The target is an OmpA family protein from Nannocystis: MPRAALALVLLLAACKQAGGSTTPSSRPPPPEVAPAYFATGSNIVTFDDRPVVGQAADALVKNPELHLLLIGRTDSQGQANKNMQLGLQRAREVREALLLKADGKVDPTRVHIGSRGQADPTGDNNTEEGRAANRRVEFYFFYPDGTPLKSRFAEPILIEGEEP

The starting design is an 86-residue minibinder: RRYNYTLTELKDGSFQAYRFDKKSNKLLSALKIKGIDPEVIKRIAERSGDSGSVSPNIFQIDIDDDELTPEERAVLDRIDAAFEAQ

Folding the sequences together gives this model.
């Protein structure tokens, strides 16, 4: 009886002292959330985007250390510099929808916006399906004291304000 | 002029500049530029038709030489030169 109770306490202490789960590098990796999608020339967050916005809000509420960079993207229709701005506007609308969903539980300074415009498309801009895939906002969760965001991207990203 | 720019004003008074090639319609590169007077950039952006749907710290520069004062031209020439020195 005393030996079994002591063994249970030691097992709990040993589990807590199992170094892998308590090191700074053992905190959970940033989550992944699917993109929000947009119609041609639009920055309106649609009903179909509400689940991913909700997932992102929940992730930020559950983890106060976590930050989010929203990257807006466009298809190749129109001028590249104007598409840089459309991407930023899309990211801004997603940010506003996210903060509204979070109901004051997320510090707005934890949610950053940026744009890549039409750069580095994932879909074929010669098809409507490919263009629709390019019209999106991507969710990049990160810890500010972790790996710099620039090391995650090969090309320039417009960031509103200071680069996180 | 050959290039359009988007400039983001940073807290330390510098700019993150993004260069677009008008001919190819592509983002070419970006760099940080110090020592640019933000009021000059604001005037150029207003003449470029930057009509206010943009963030207050982000400026679109799409303007020809004949629309610029000598001071404004010198600032754009300095931005061009900074990219050429890359």
């Amino acid at each position: 009886m005393p030996r079994a109770a002591l063994a249970l306490v030691l097992l709990l202490a040993a589990c807590k002292q199992a170094g892998g789960s308590t090191t700074p590098s053992s905190r959970p990796p940033p989550p992944e959330v699917a993109p929000a999608y947009f119609a041609t020339g639009s920055n309106i967050v649609t009903f179909d985007d509400r689940p991913v916005v909700g997932q992102a809000a929940d992730a930020l509420v559950k983890n106060p250390e976590l930050h989010l960079l929203l990257i807006g993207r466009t298809d190749s229709q129109g001028q590249a510099n104007k598409n840089m701005q459309l991407g930023l506007q899309r990211a801004r609308e997603v940010r506003e929808a996210l903060l509204l969903k979070a109901d004051g539980k997320v510090d707005p300074t934890r949610v950053h916006i940026g744009s890549r415009g039409q750069a580095d498309p994932t879909g074929d801009n010669n098809t409507e399906e490919g263009r629709a895939a390019n019209r999106r906002v991507e969710f990049y969760f990160f810890y500010p004291d972790g790996t710099p965001l620039k090391s995650r991207f090969a090309e320039p990203i417009l960031i509103e304000g200071e680069e996180p | 002029r050959r290039y359009n720019y988007t400039l983001t004003e940073l807290k330390d008074g510098s700019f993150q500049a993004y260069r677009f090639d008008k001919k190819s319609n592509k983002l070419l590169s970006a760099l940080k530029i110090k020592g640019i007077d933000p009021e000059v950039i604001k005037r150029i952006a207003e003449r470029s038709g930057d009509s206010g749907s943009v963030s207050p710290n982000i400026f679109q520069i799409d303007i020809d030489d004949d629309e610029l004062t000598p001071e404004e031209r010198a600032v754009l020439d300095r931005i061009d030169a900074a990219f050429e020195a890359q």

The site combines a helical stretch of the target, including A80, N81, M84 and Q85, with nearby loops and the tail that runs from P156 onward. The binder meets it with four strands and their loops. Each candidate mutates the incumbent, the best design so far. All structures and outcomes here are computed predictions, untested by experiment.

Problem: What does N25->D do in the binder's third strand?

Solution: The candidate is expected to be a much weaker binder. N25 hydrogen bonds to the backbone of target G78 and A80, while the aspartate version has no reliable placement. Aspartate cannot donate hydrogen bonds as the amide does, which may explain the loss.

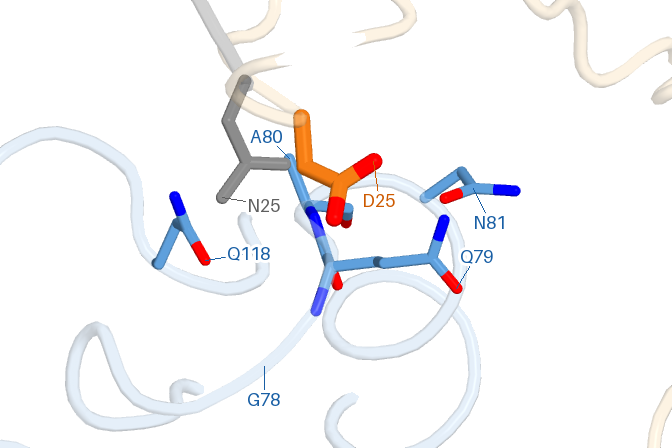
N25->D overlaid on the earlier pose near target G78, Q79 and A80, with the old side chain gray, the new one orange and target residues blue. In every panel, a dashed line is a polar contact in that particular model; the discussion ignores those that don't recur across predictions.

Problem: How does Q60->F fare in the binder's fourth strand?

Solution: A far weaker binder is predicted. Q60 lies against target Q85 and hydrogen bonds to it, whereas phenylalanine leaves the complex uncertain. A rigid, nonpolar ring probably suits this polar patch poorly.

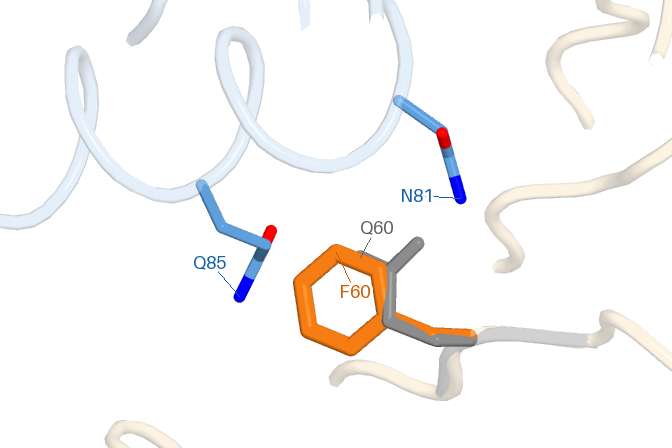
Q60->F overlaid on the earlier pose, beside target N81 and Q85.

Problem: What about Q60->T at the same position?

Solution: This is expected to be a stronger binder, and it becomes the incumbent. Threonine gives up the hydrogen bond to target Q85 but rests against both Q85 and K82. Binder Y5 and T6 gain hydrogen bonds to target N81, and T6 meets target M84. The shorter side chain may let the strands settle closer to the helix.

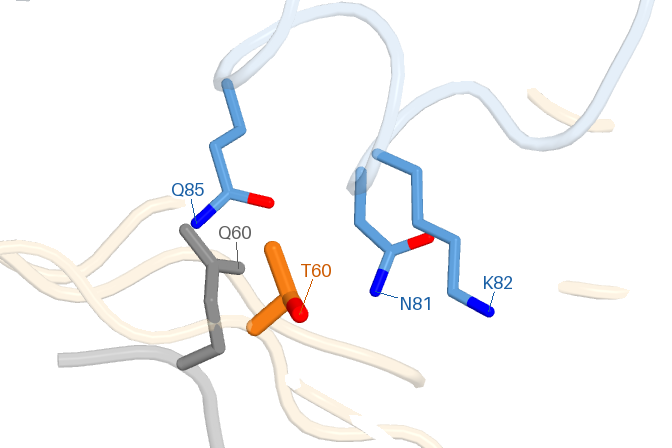
Q60->T with target N81, K82 and Q85.

Problem: What follows from I58->G, also in the fourth strand?

Solution: The prediction is a much weaker binder. I58 sits against target Q85 and L88, and with glycine no convincing arrangement emerges. Removing the side chain likely costs hydrophobic contact and loosens the strand.

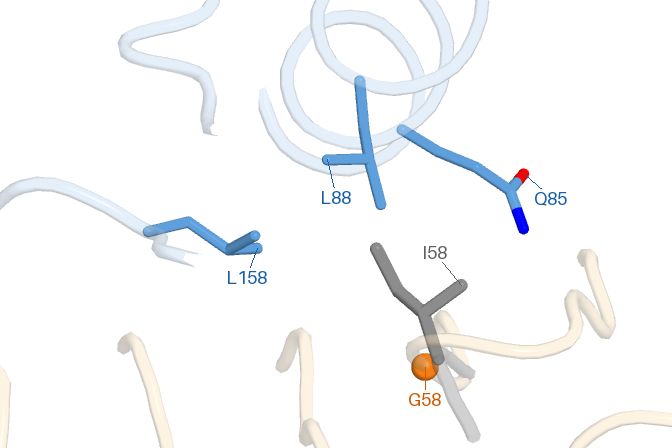
I58->G overlaid on the earlier pose, near target Q85, L88 and L158.

Problem: How does S55->N play out in a binder loop?

Solution: Predicted binding is about the same, so serine stays. S55 hydrogen bonds to target R92 and E160, while asparagine only grazes them, along with L88 and Q89. Those bonds seem to add little, perhaps because water competes for them.

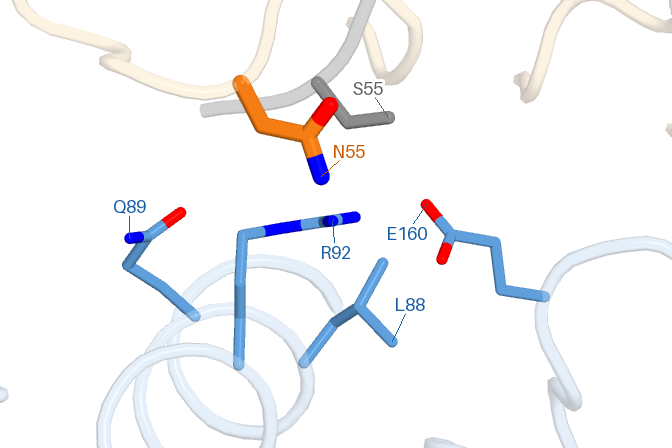
S55->N with target L88, Q89, R92 and E160.

Problem: What happens with N25->P in the third strand?

Solution: Proline is expected to make a far weaker binder. N25 bonds to target G78 and A80 through its side chain and to target Q118 through its backbone, but the mutant cannot be placed with confidence. Proline lacks both a side-chain amide and a backbone NH, and may also distort the strand.

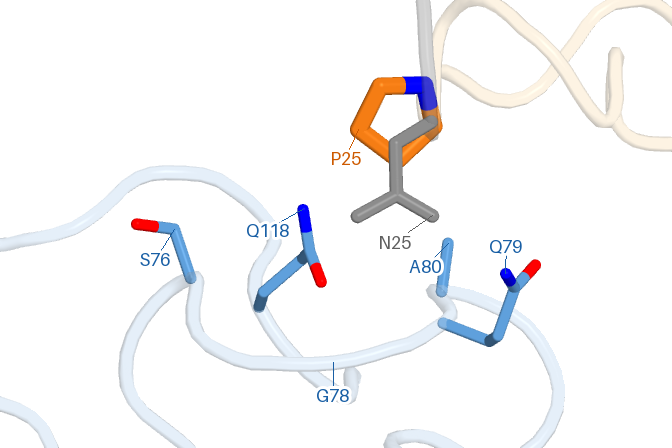
N25->P with target G78, Q79, A80 and Q118.

Problem: What is the effect of T6->Y in the binder's first strand?

Solution: A much weaker binder is expected. T6 hydrogen bonds to the backbone of target N81 and touches M84. With tyrosine the docking is unresolved, plausibly because the ring cannot fit so near the helix.

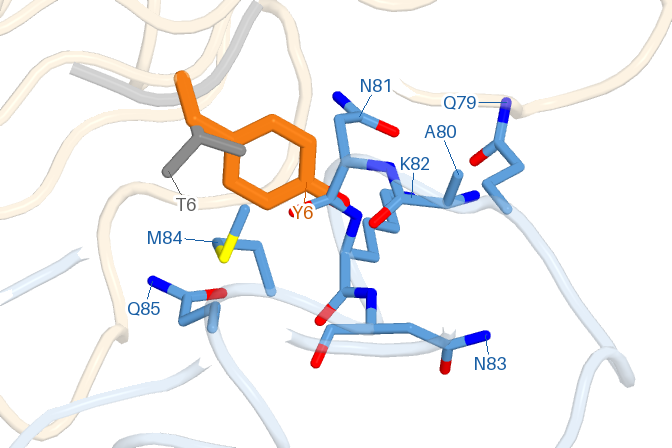
T6->Y overlaid on the earlier pose, around target N81 and M84.

Problem: Farther along that strand, what does L10->Y do?

Solution: The candidate is predicted to be neither stronger nor weaker, and leucine stays. L10 only brushes target E162, whereas tyrosine lies against E162 and P164. Meanwhile binder T8 loses contact with target L158, and binder D50 loses its hydrogen bond to target Q85. The gains and losses may cancel.

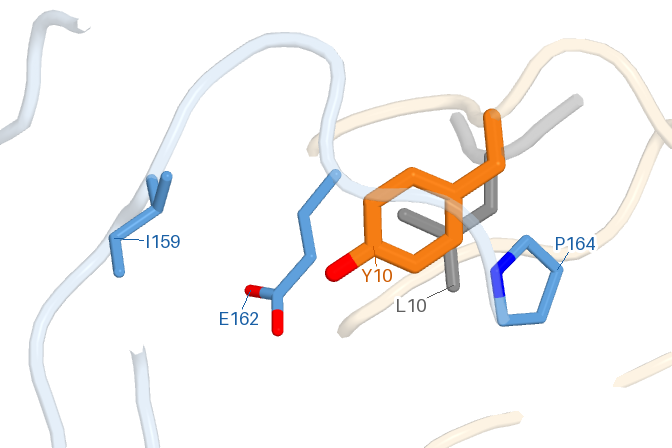
L10->Y with target I159, E162 and P164.

Problem: How does Y18->R fare in the binder's second strand?

Solution: It is expected to be a much weaker binder. Arginine keeps the hydrogen bond to the backbone of target I157 and adds a salt bridge to E155, but loses the ring's packing against I157 and L158. Binder V54 and I58 gain contacts, while T6, T8 and D50 lose some. An added charge pair apparently cannot make up for these losses.

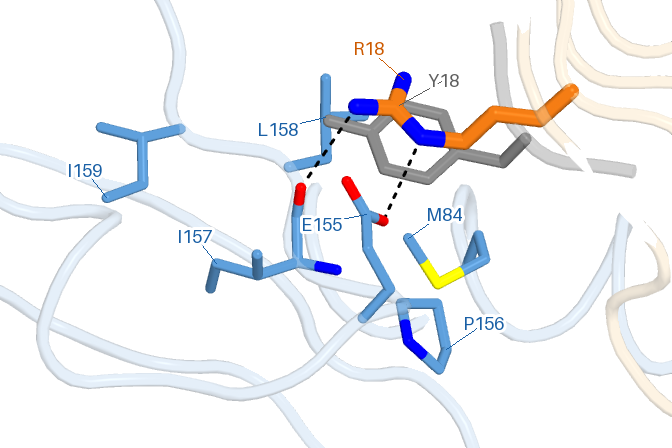
Y18->R with target E155, I157 and L158.

Problem: What does Y18->G do there?

Solution: Modelling gives a far weaker binder. Glycine has no side chain to offer target I157 and L158, and no dependable complex emerges. Together with arginine, this suggests that the ring's packing matters.

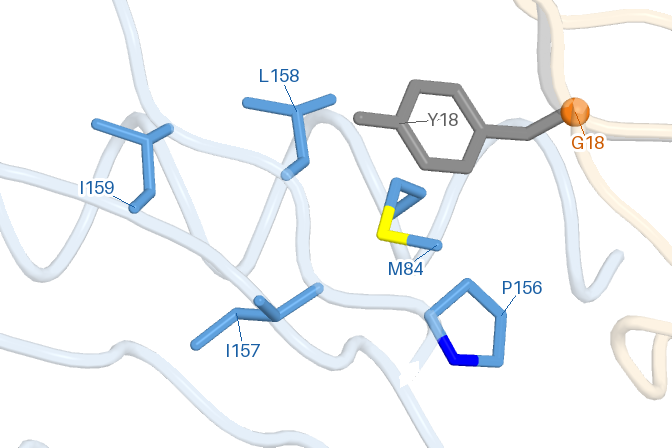
Y18->G overlaid on the earlier pose, near target P156, I157 and L158.

Problem: What comes of T6->W in the first strand?

Solution: Tryptophan is expected to yield a much weaker binder. Threonine's fit against target N81 and M84 gives way to an uncertain placement. As with tyrosine, bulk is the likely cause.

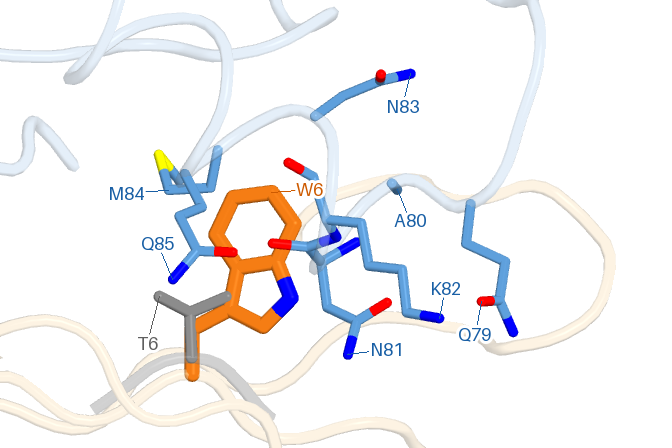
T6->W overlaid on the earlier pose, around target N81 and M84.

Problem: How does N25->S fare in the third strand?

Solution: This candidate is predicted to be a far weaker binder, with no settled position on the target. Serine can donate a hydrogen bond but is probably too short to bridge target G78 and A80. Like aspartate and proline, it points to a need for asparagine's amide.

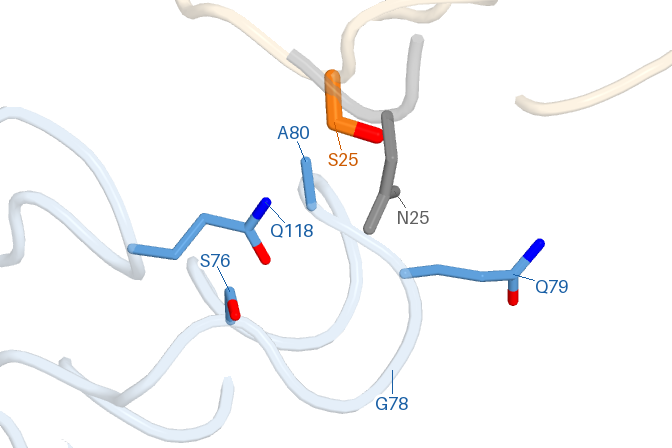
N25->S with target G78, Q79, A80 and Q118.

Problem: What does L10->N do in the first strand?

Solution: A stronger binder is expected, and the new incumbent carries both T60 and N10. Leucine's faint touch on target E162 goes, and asparagine makes no lasting contact of its own. Elsewhere, binder Y18 gains packing against target P164, and binder N57 hydrogen bonds to target E160. The benefit appears indirect, and the contacts do not show how it arises.

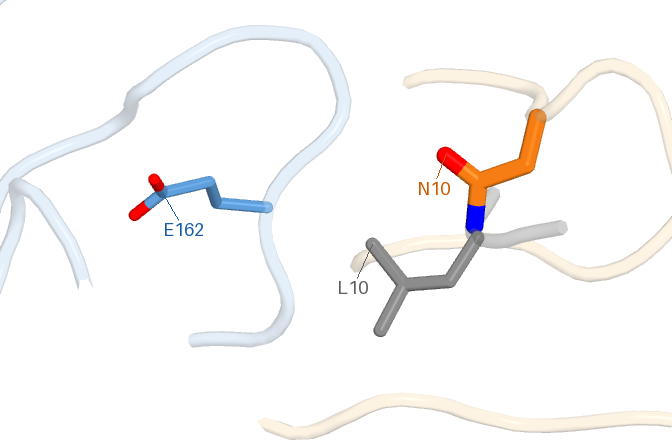
L10->N beside target E162.

Problem: What is the result of T60->R in the fourth strand?

Solution: Arginine is predicted to give a much weaker binder. Threonine nestles against target K82 and Q85, whereas the mutant's docking is doubtful. Like phenylalanine, arginine may be too large, and its positive charge could also repel K82.

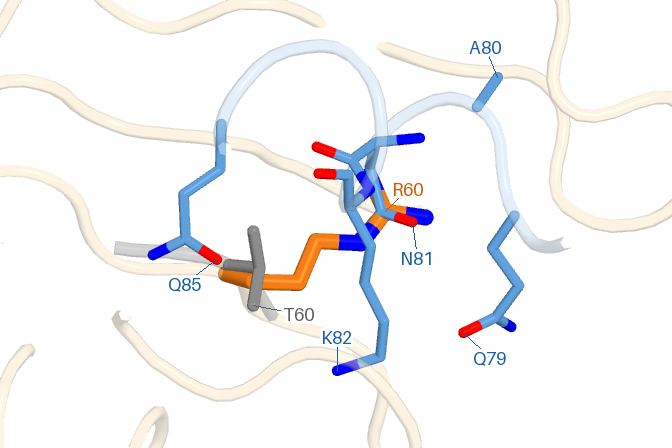
T60->R overlaid on the earlier pose, near target N81, K82 and Q85.

Problem: What happens with L27->R in the third strand?

Solution: The expectation is a far weaker binder. Both side chains touch target P156, but the binder shifts. Its T6, T8 and N57 lose contacts with target M84, L158 and E160 respectively, while its V54 gains a backbone hydrogen bond to target R92. A charge beside the nonpolar proline may unsettle the wider fit.

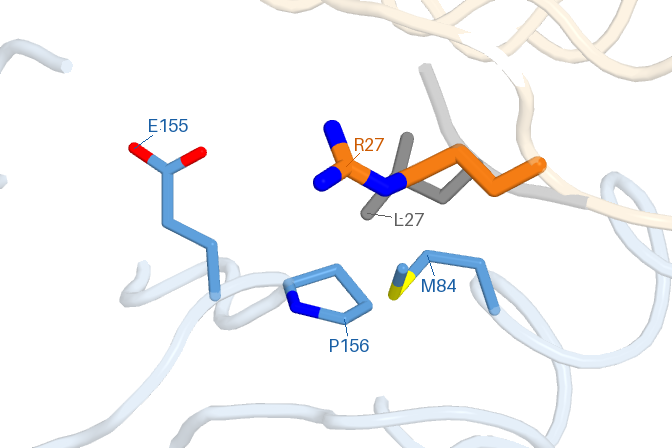
L27->R with target M84, E155 and P156.

Problem: How does F20->M play out in the second strand?

Solution: It is expected to be a much weaker binder. F20 covers target A80, N81 and M84, and with methionine the model finds no trustworthy fit. A flexible chain probably cannot replace the broad, flat ring.

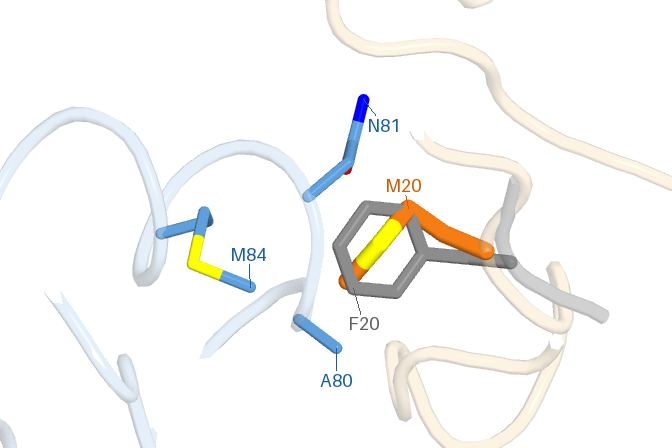
F20->M overlaid on the earlier pose, with target A80, N81 and M84.

Problem: And what about F20->L?

Solution: Leucine is also predicted to make a far weaker binder. The ring's seat on target A80, N81 and M84 again gives way to an ill-defined complex. Hydrophobic character alone seems insufficient here.

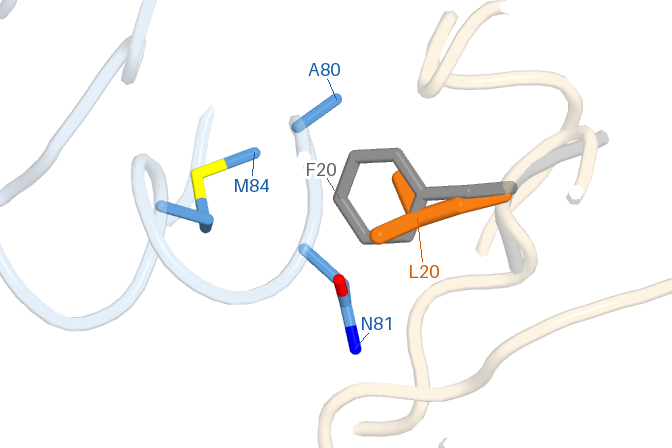
F20->L overlaid on the earlier pose, with target A80, N81 and M84.

Problem: What does V54->L do in a binder loop?

Solution: Expected binding is essentially unchanged, so valine stays. Valine skims target Q89, and the longer leucine makes fuller contact. Extra nonpolar surface against a polar glutamine may be worth little.

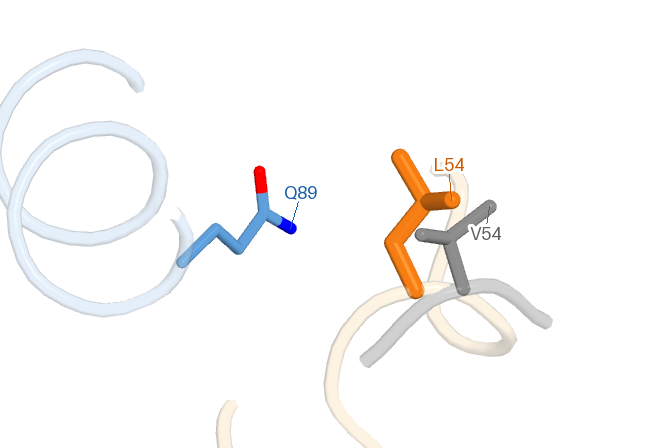
V54->L beside target Q89.

The best design carries Q60->T and L10->N, and is expected to be a much stronger binder than the start, with a confidently modelled interface: RRYNYTLTENKDGSFQAYRFDKKSNKLLSALKIKGIDPEVIKRIAERSGDSGSVSPNIFTIDIDDDELTPEERAVLDRIDAAFEAQ

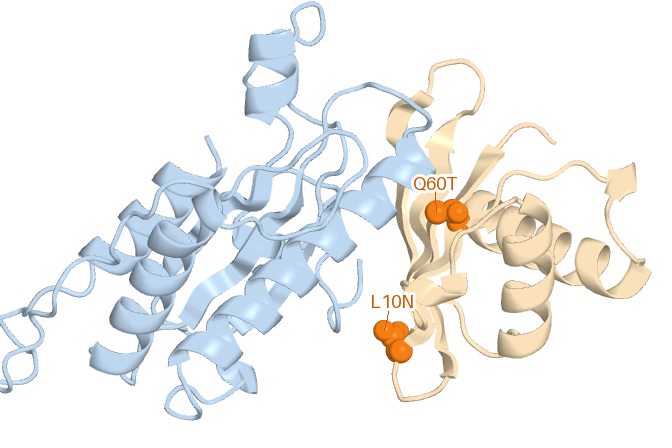
The final complex, with the target pale blue, the binder pale orange and the side chains from Q60->T and L10->N as orange spheres.

Against this target, the predictions favor a close fit along the helix, supported by packing against the tail. On the binder, that means phenylalanine at 20 over target A80, N81 and M84, and asparagine at 25 to bond with the backbone of target G78 and A80. They also favor tyrosine at 18 against target L158 and P164, isoleucine at 58 against target Q85 and L88, and leucine over arginine at 27 beside target P156.

Where binder positions 6 and 60 meet the helix, compact, polar threonine does best among the residues tried. Asparagine is preferred at binder position 10 despite making no steady contact, while loop positions 54 and 55 tolerate the modest changes tested. The predictions argue against bulky residues at 6 and 60, glycine at 18 and 58, arginine at 18, 27 and 60, and even seemingly conservative replacements for the binder's F20 and N25.